The starting design is an 81-residue minibinder that lays two helices across a barstar family protein from Variovorax paradoxus.

Target sequence: MQANKMNMSEGVLIARKDDIQEVCEEKAKRGWKVFDMPSGISNKLEFFDAVRAVLPLDPPLHTDGENWDALNDSLWAGLHSLRIPGSIIVWRESDSLKNDFSSDFENALGVFNSIANTISDPKYGGGFSSHLIVFLVEN

Starting binder: SSSAEERRAVLKSLENIIYSIIFRLRKYIQEASKPAEEALAAEPTPEARAEKEEVDAISAPLIEIIESLREILRVLYKLRQ

Backbone model:
């Protein structure tokens, strides 16, 4: 099933590379911004290094600790401050962060879902609404 | 350790507490709002609208508190630099 702009939902989605490219091109025409996460992130420190390098954070995150609540707030504010209709985060090989001994992958997805669920509601953003889609690249 | 390191550790601890409060407030607002929003989306009755308005009225001051906490975080970030 090819996605179309009426059927794409907000939040974290698993999708093939070709489908992601099509959506990214369409959304870019509408003023959305696309952020590419590095592939092969395999631990919490690498994930936070990647988000510091790639994603808009307001305020920036200190390098002396990896705090999921801080990321949730800083990324929300960073994305909102762009004042654009929406953002797409593309994350290849995201399952490299999965680990039976930690909840880091679940925490990362929880942050992304929490932001996607609130950033589009103008009551949280002072009347401005933005959207977030996070693509976990299949294969 | 130096007294500057001790002050930064206290500031970091305060930042972590404030981030946790913000997260808990957002989670509460989301969980309180979701049933009312779903009911209104499913059937926009006067009763569903009234419930949504009541939840929004409770949520508004909590959102103001979140904004104030974010201002405190900005100050703490600069002090810890």

Binder Y19 and F23 rest on the target helix bearing D69, while R26 and R70 form salt bridges with target D73. At one end, binder E37 and D56 pair with target K123; at the other, Y77 and R80 meet the target loop around H62. Residues below are the binder's unless marked as the target's.

All structures and binding outcomes here are in silico predictions from a model's assessment of the interface, not measurements.

## Position 62

What does L62N do in helix 2? It outperforms the start in silico and becomes the working design. Neither leucine nor asparagine holds a steady contact with the target. Elsewhere, Q30 now packs against target T118, and K52 pairs with target D121, though D56 also nears that like charge. Any benefit is presumably indirect.

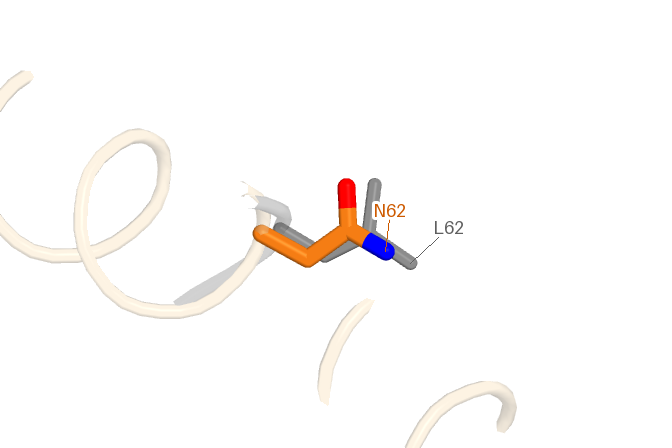
L62N, with no target residue close enough to draw; close-ups show the old side chain in gray, the new in orange and target residues in blue. In every panel, a dashed line is a polar contact in that particular model; the text follows the consensus of the predictions, so the two can differ.

## Position 80

How about R80S, near the binder's C-terminus? It is predicted to be helpful and is carried forward. Arginine engaged target H62 and D64, whereas serine only grazes H62. But K12 now makes the salt bridge to target D64, E15 packs on target H62, and Y19 hydrogen-bonds to target S74. A small residue may give helix 1 better access to the loop.

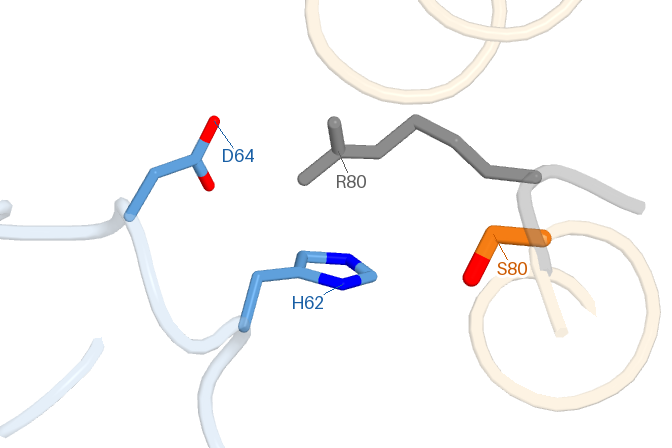
R80S beside target H62 and D64.

## Positions 23 and 80

What happens with F23Y+S80R? The variant underperforms badly in silico and is dropped. Arginine reclaims target H62 and D64, while E15 loses its contacts and K12 its salt bridge. Y23 only brushes target D69, where phenylalanine packed. Arginine has already fared worse than serine, but the size of this fall suggests that tyrosine costs something too.

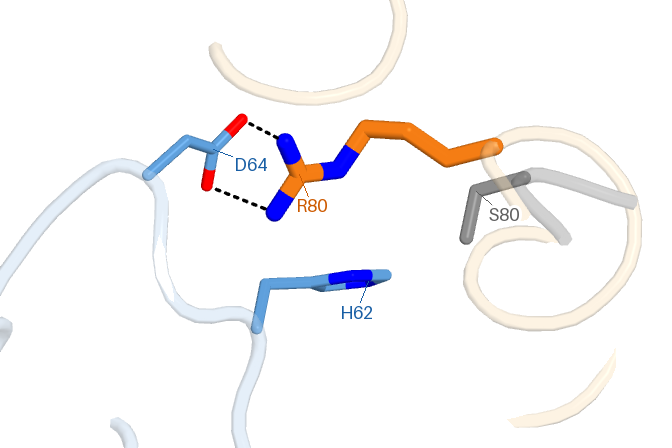
S80R beside target H62 and D64.

## Positions 12 and 30

Where does K12I+Q30V take helix 1? This pair outperforms the working design in silico and replaces it. Position 12 trades a salt bridge with target D64 for packing on target H62, and position 30 moves from target T118 to Y124. Both put hydrocarbon against a ring, which may shield these surfaces from water, though neither can be credited alone.

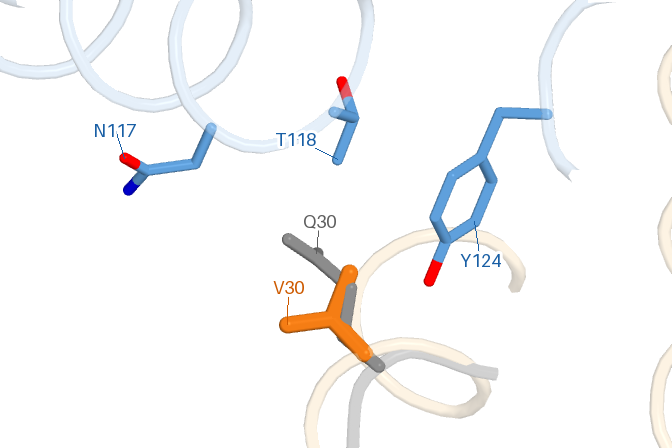
Q30V with target N117, T118 and Y124.

## Positions 19, 29, 77 and 80

How does the binder take Y19W+I29K+Y77W+S80H? The combination is predicted to be very harmful and is discarded. The pose shifts: W19 reaches target P59 and L61 but gives up D69 and S74, while W77 trades target P59 for L61. H80 engages target H62, yet K29 loses isoleucine's packing on target Y124, and N16 lets go of target N67. Added bulk around the loop may pry the binder out of register.

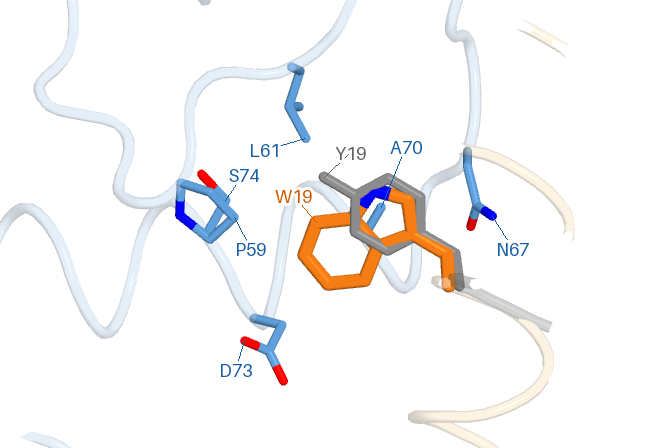
Y19W, with the old binder laid onto the new pose, among target P59, L61, N67, A70, D73 and S74.

## Position 63

What comes of I63M in helix 2? It underperforms in silico, so isoleucine stays. Isoleucine packed on both target K123 and Y124; methionine keeps only Y124, and E37 loses its salt bridge to target K123. The longer side chain may disturb the arrangement around that lysine.

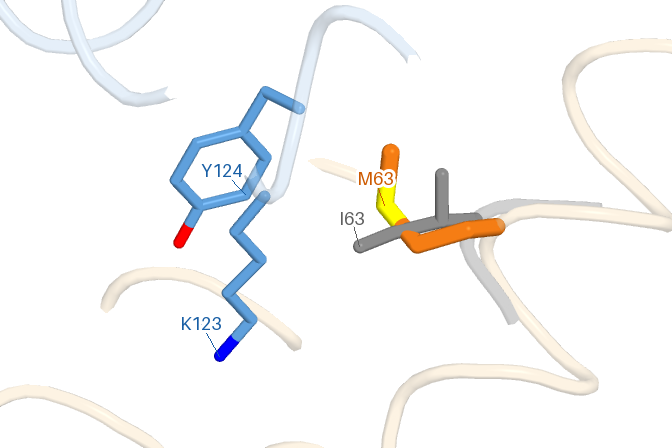
I63M beside target K123 and Y124.

## Position 15

What follows from E15M in helix 1? It is predicted to be harmless, but brings no gain and is not kept. Methionine retains glutamate's packing on target H62 without its hydrogen bond. S80 supplies one instead, and R8 pairs with target D64, perhaps balancing the exchange.

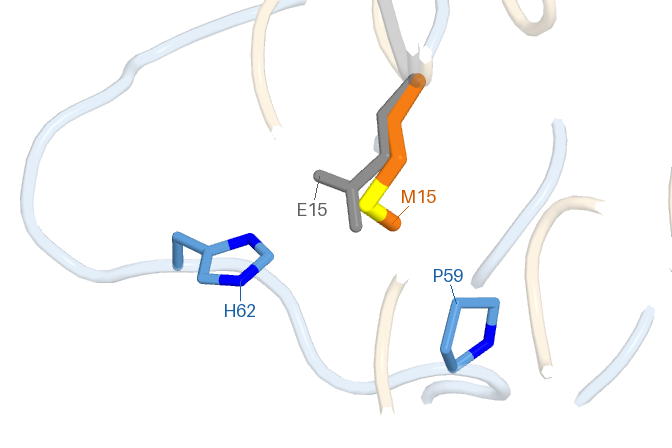
E15M near target P59 and H62.

## Positions 15 and 70

And E15Y+R70V, with one substitution in each helix? The working design outperforms it by far in silico and stays. The model cannot place this variant reliably, so only the old contacts offer clues. E15 hydrogen-bonded to target H62, and R70 paired with target D73 while packing on A77. Valine cannot replace that charge or reach, and tyrosine may crowd the loop.

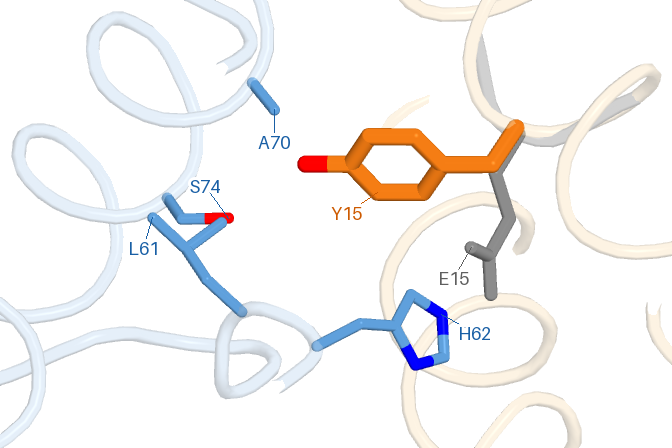
E15Y, laid onto the earlier design's pose, with target L61, H62, A70 and S74.

## Positions 22, 37, 70 and 73

How does I22Y+E37Y+R70F+L73M fare? It is predicted to be severely harmful and is set aside. No dependable pose emerges. The substitutions remove the salt bridges from E37 to target K123 and from R70 to target D73, and enlarge I22, which packed on that aspartate; L73 made little contact. Lost charge pairing and crowding are both plausible causes.

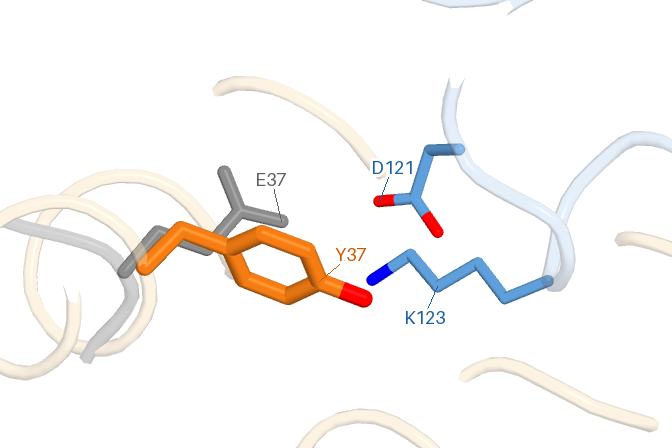
E37Y, laid onto the earlier design's pose, near target D121 and K123.

## Position 56

What is the effect of D56V in helix 2? The variant underperforms sharply in silico, and aspartate remains. Valine still packs on target K123 but cannot form aspartate's salt bridge. With just one substitution, the inference is fairly direct: this lysine seems to need a negative partner here, and nonpolar contact is a poor replacement.

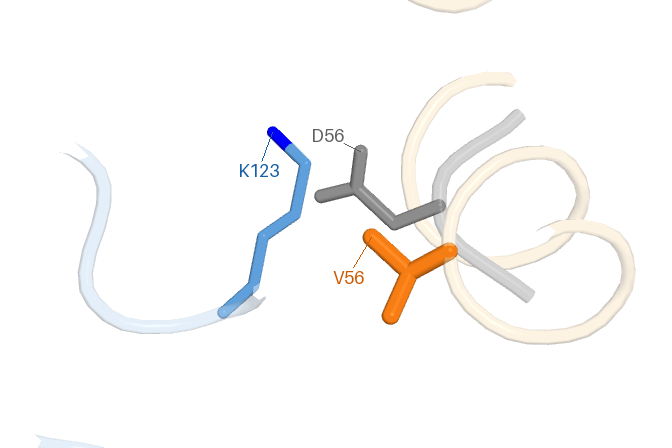
D56V beside target K123.

## Positions 16, 19, 26 and 67

What do we get from N16R+Y19F+R26K+E67G? Together they are predicted to be harmless, and the working design is unchanged. R16 loses the hydrogen bond to target N67, K26 the salt bridge to target D73, and G67 a faint touch on target Y124. F19 drops the bond to target S74 but still packs on D69, A70 and D73. The ring may matter more than these polar links, although new packing of R70 on target W76 could mask losses.

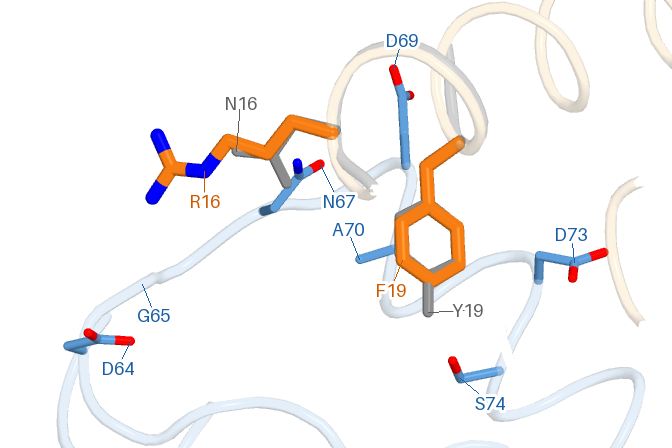
Y19F and N16R with target D64, G65, N67, D69, A70, D73 and S74.

## Positions 15, 23, 26 and 68

What about E15M+F23S+R26M+S68A? This set outperforms the working design in silico, and all four substitutions are carried forward. S23 keeps contact with target D69 and adds a hydrogen bond, a natural pairing of hydroxyl and carboxylate. M26 leaves target D73 to pack on Y124, while R70 gains packing on target D73 and W76. M15 rests on target H62, and position 68 remains out of contact. Since E15M alone was neutral, the gain probably involves the others.

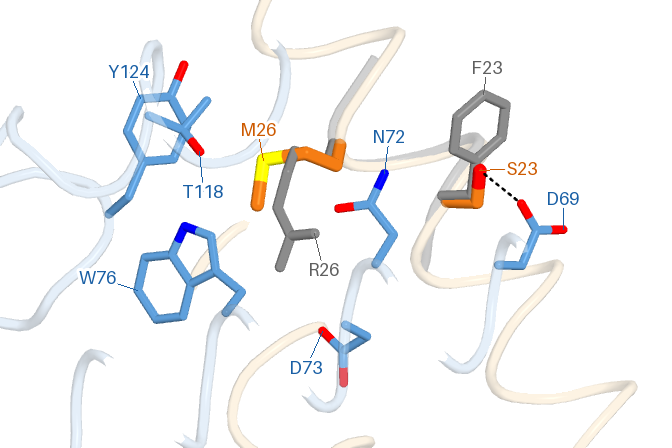
R26M and F23S with target D69, N72, D73, W76, T118 and Y124.

## Position 22

What does I22N change in helix 1? In silico it performs on a par with the working design and is not adopted. Asparagine packs on target D73 as isoleucine did and adds a hydrogen bond. That bond may only repay the cost of taking a polar group out of water.

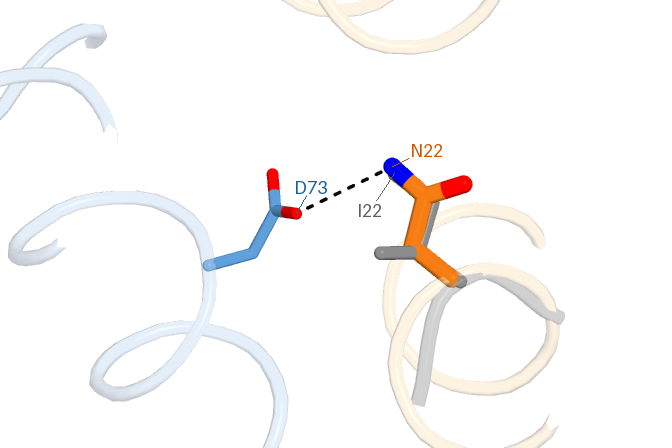
I22N beside target D73.

## Back to position 63

How does I63T compare? The prediction is that it is harmless, with no gain to keep. Threonine only skims target K123 and Y124, where isoleucine packed, and K52 gains a salt bridge to target D121. Close packing here thus seems dispensable, so methionine's trouble may have been its length.

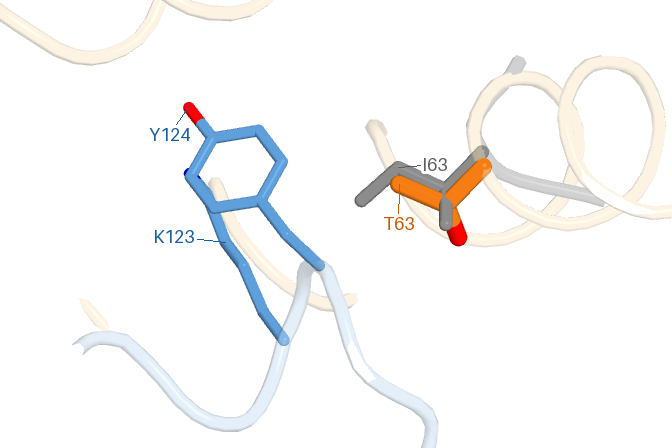
I63T beside target K123 and Y124.

## Position 73

What does L73Q bring to helix 2? It neither outperforms nor underperforms in silico, and leucine stays. Leucine made only glancing contact with target P59 and D73, whereas glutamine packs on P59. The position appears peripheral enough to accept either chemistry.

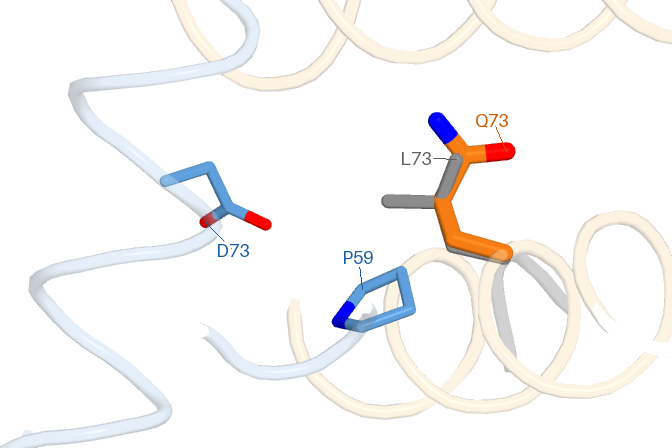
L73Q near target P59 and D73.

## Positions 33, 63, 74 and 81

Where does S33D+I63W+R74E+Q81N land? It underperforms by a wide margin in silico and is dropped. D33 turns a hydrogen bond with target K123 into a salt bridge and also bonds to target Y124. However, W63 keeps only target Y124, from which M26 and I29 both detach. E74 loses arginine's salt bridge to target D58, while position 81 still just brushes target H62. Crowding by tryptophan and the charge reversal are the likeliest suspects.

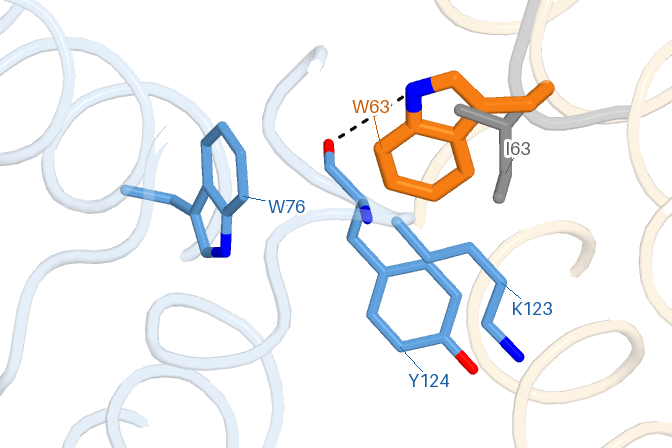
I63W with target W76, K123 and Y124.

## Position 12

What results from I12M? This substitution is predicted to be harmless but no improvement, so isoleucine is retained. Methionine preserves the packing on target H62 and extends it to D64. Either nonpolar side chain seems adequate against the histidine.

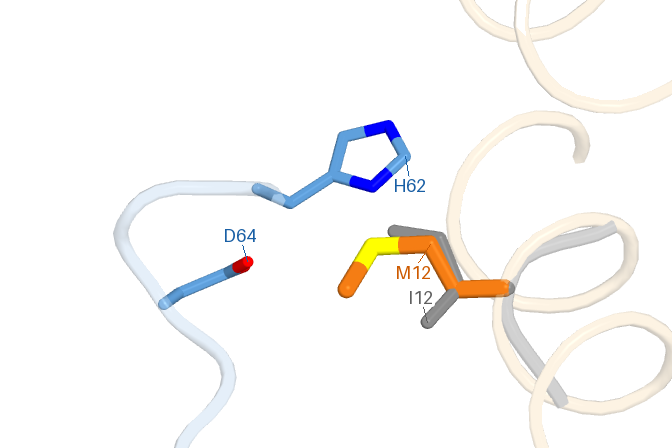
I12M beside target H62 and D64.

## Positions 8, 15, 70 and 77

How does the interface respond to R8Y+M15Y+R70E+Y77V? The set is predicted to be highly harmful and is not kept. Its placement on the target is uncertain. R8 had paired with target D64, M15 had packed on target H62, and Y77 had covered target P59, P60 and H62. Glutamate at 70 would also face target D73 with a like charge, but the blame cannot be divided.

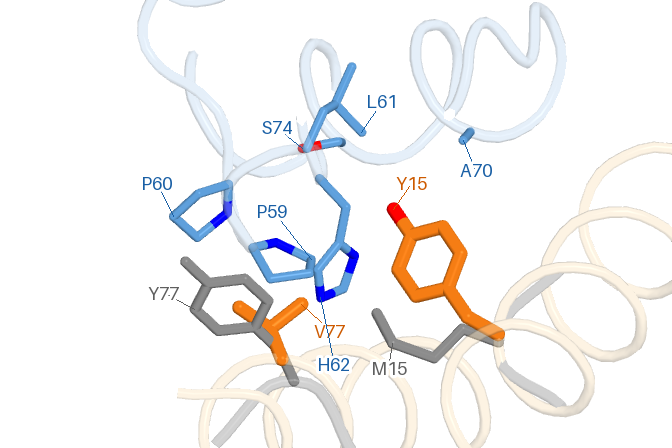
M15Y and Y77V, laid onto the earlier design's pose, with target P59, P60, L61, H62, A70 and S74.

## Position 74

And what of R74H in helix 2? It matches the working design in silico, so arginine stays. Histidine keeps the packing on target D58 and replaces the salt bridge with a hydrogen bond. A hydrogen-bond donor appears sufficient beside this aspartate.

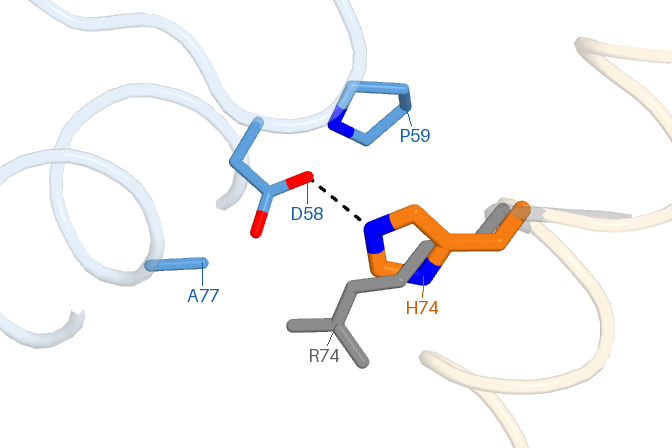
R74H with target D58, P59 and A77.

## What the target asks for

The best design carries K12I+E15M+F23S+R26M+Q30V+L62N+S68A+R80S. It far outperforms the start in silico, and its interface is modelled with confidence.

Final binder: SSSAEERRAVLISLMNIIYSIISRLMKYIVEASKPAEEALAAEPTPEARAEKEEVDAISAPNIEIIEALREILRVLYKLSQ

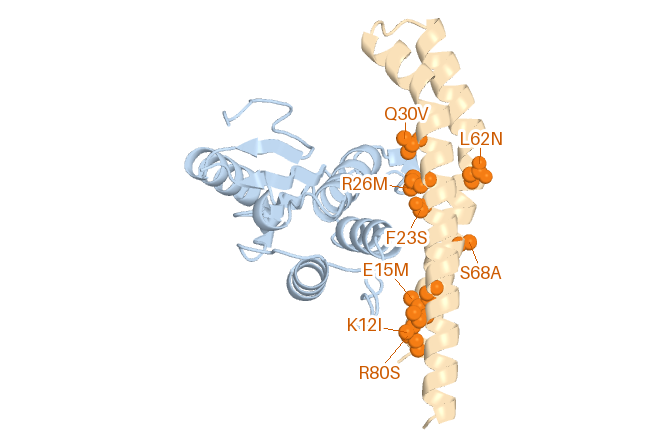
The final complex, with the target in pale blue, the binder in pale orange and the side chains that differ from the start as orange spheres.

Around target K123 and Y124, the predictions favor charge pairing backed by modest nonpolar side chains. D56 has the clearest individual support, with E37 and S33 also engaging the lysine. M26 and I29 cover the tyrosine, and position 63 accepts isoleucine or threonine.

In the middle, they favor a tyrosine or phenylalanine ring at 19, serine at 23 facing target D69, and arginine at 70 facing target D73. Every variant replacing R70 falls far behind, although each carries other substitutions too.

Along the target loop from D58 to D64, they favor isoleucine or methionine at 12, methionine or glutamate at 15, arginine or histidine at 74, tyrosine at 77 and a small serine at 80, with R8 reaching target D64.

The predictions argue against removing the charge at 56, lengthening 63 or restoring arginine at 80. With less certainty, since these come in combinations, they also disfavor tyrosine at 15 or 23, tryptophan at 19 or 77, and acids at 70 or 74, opposite the target's aspartates.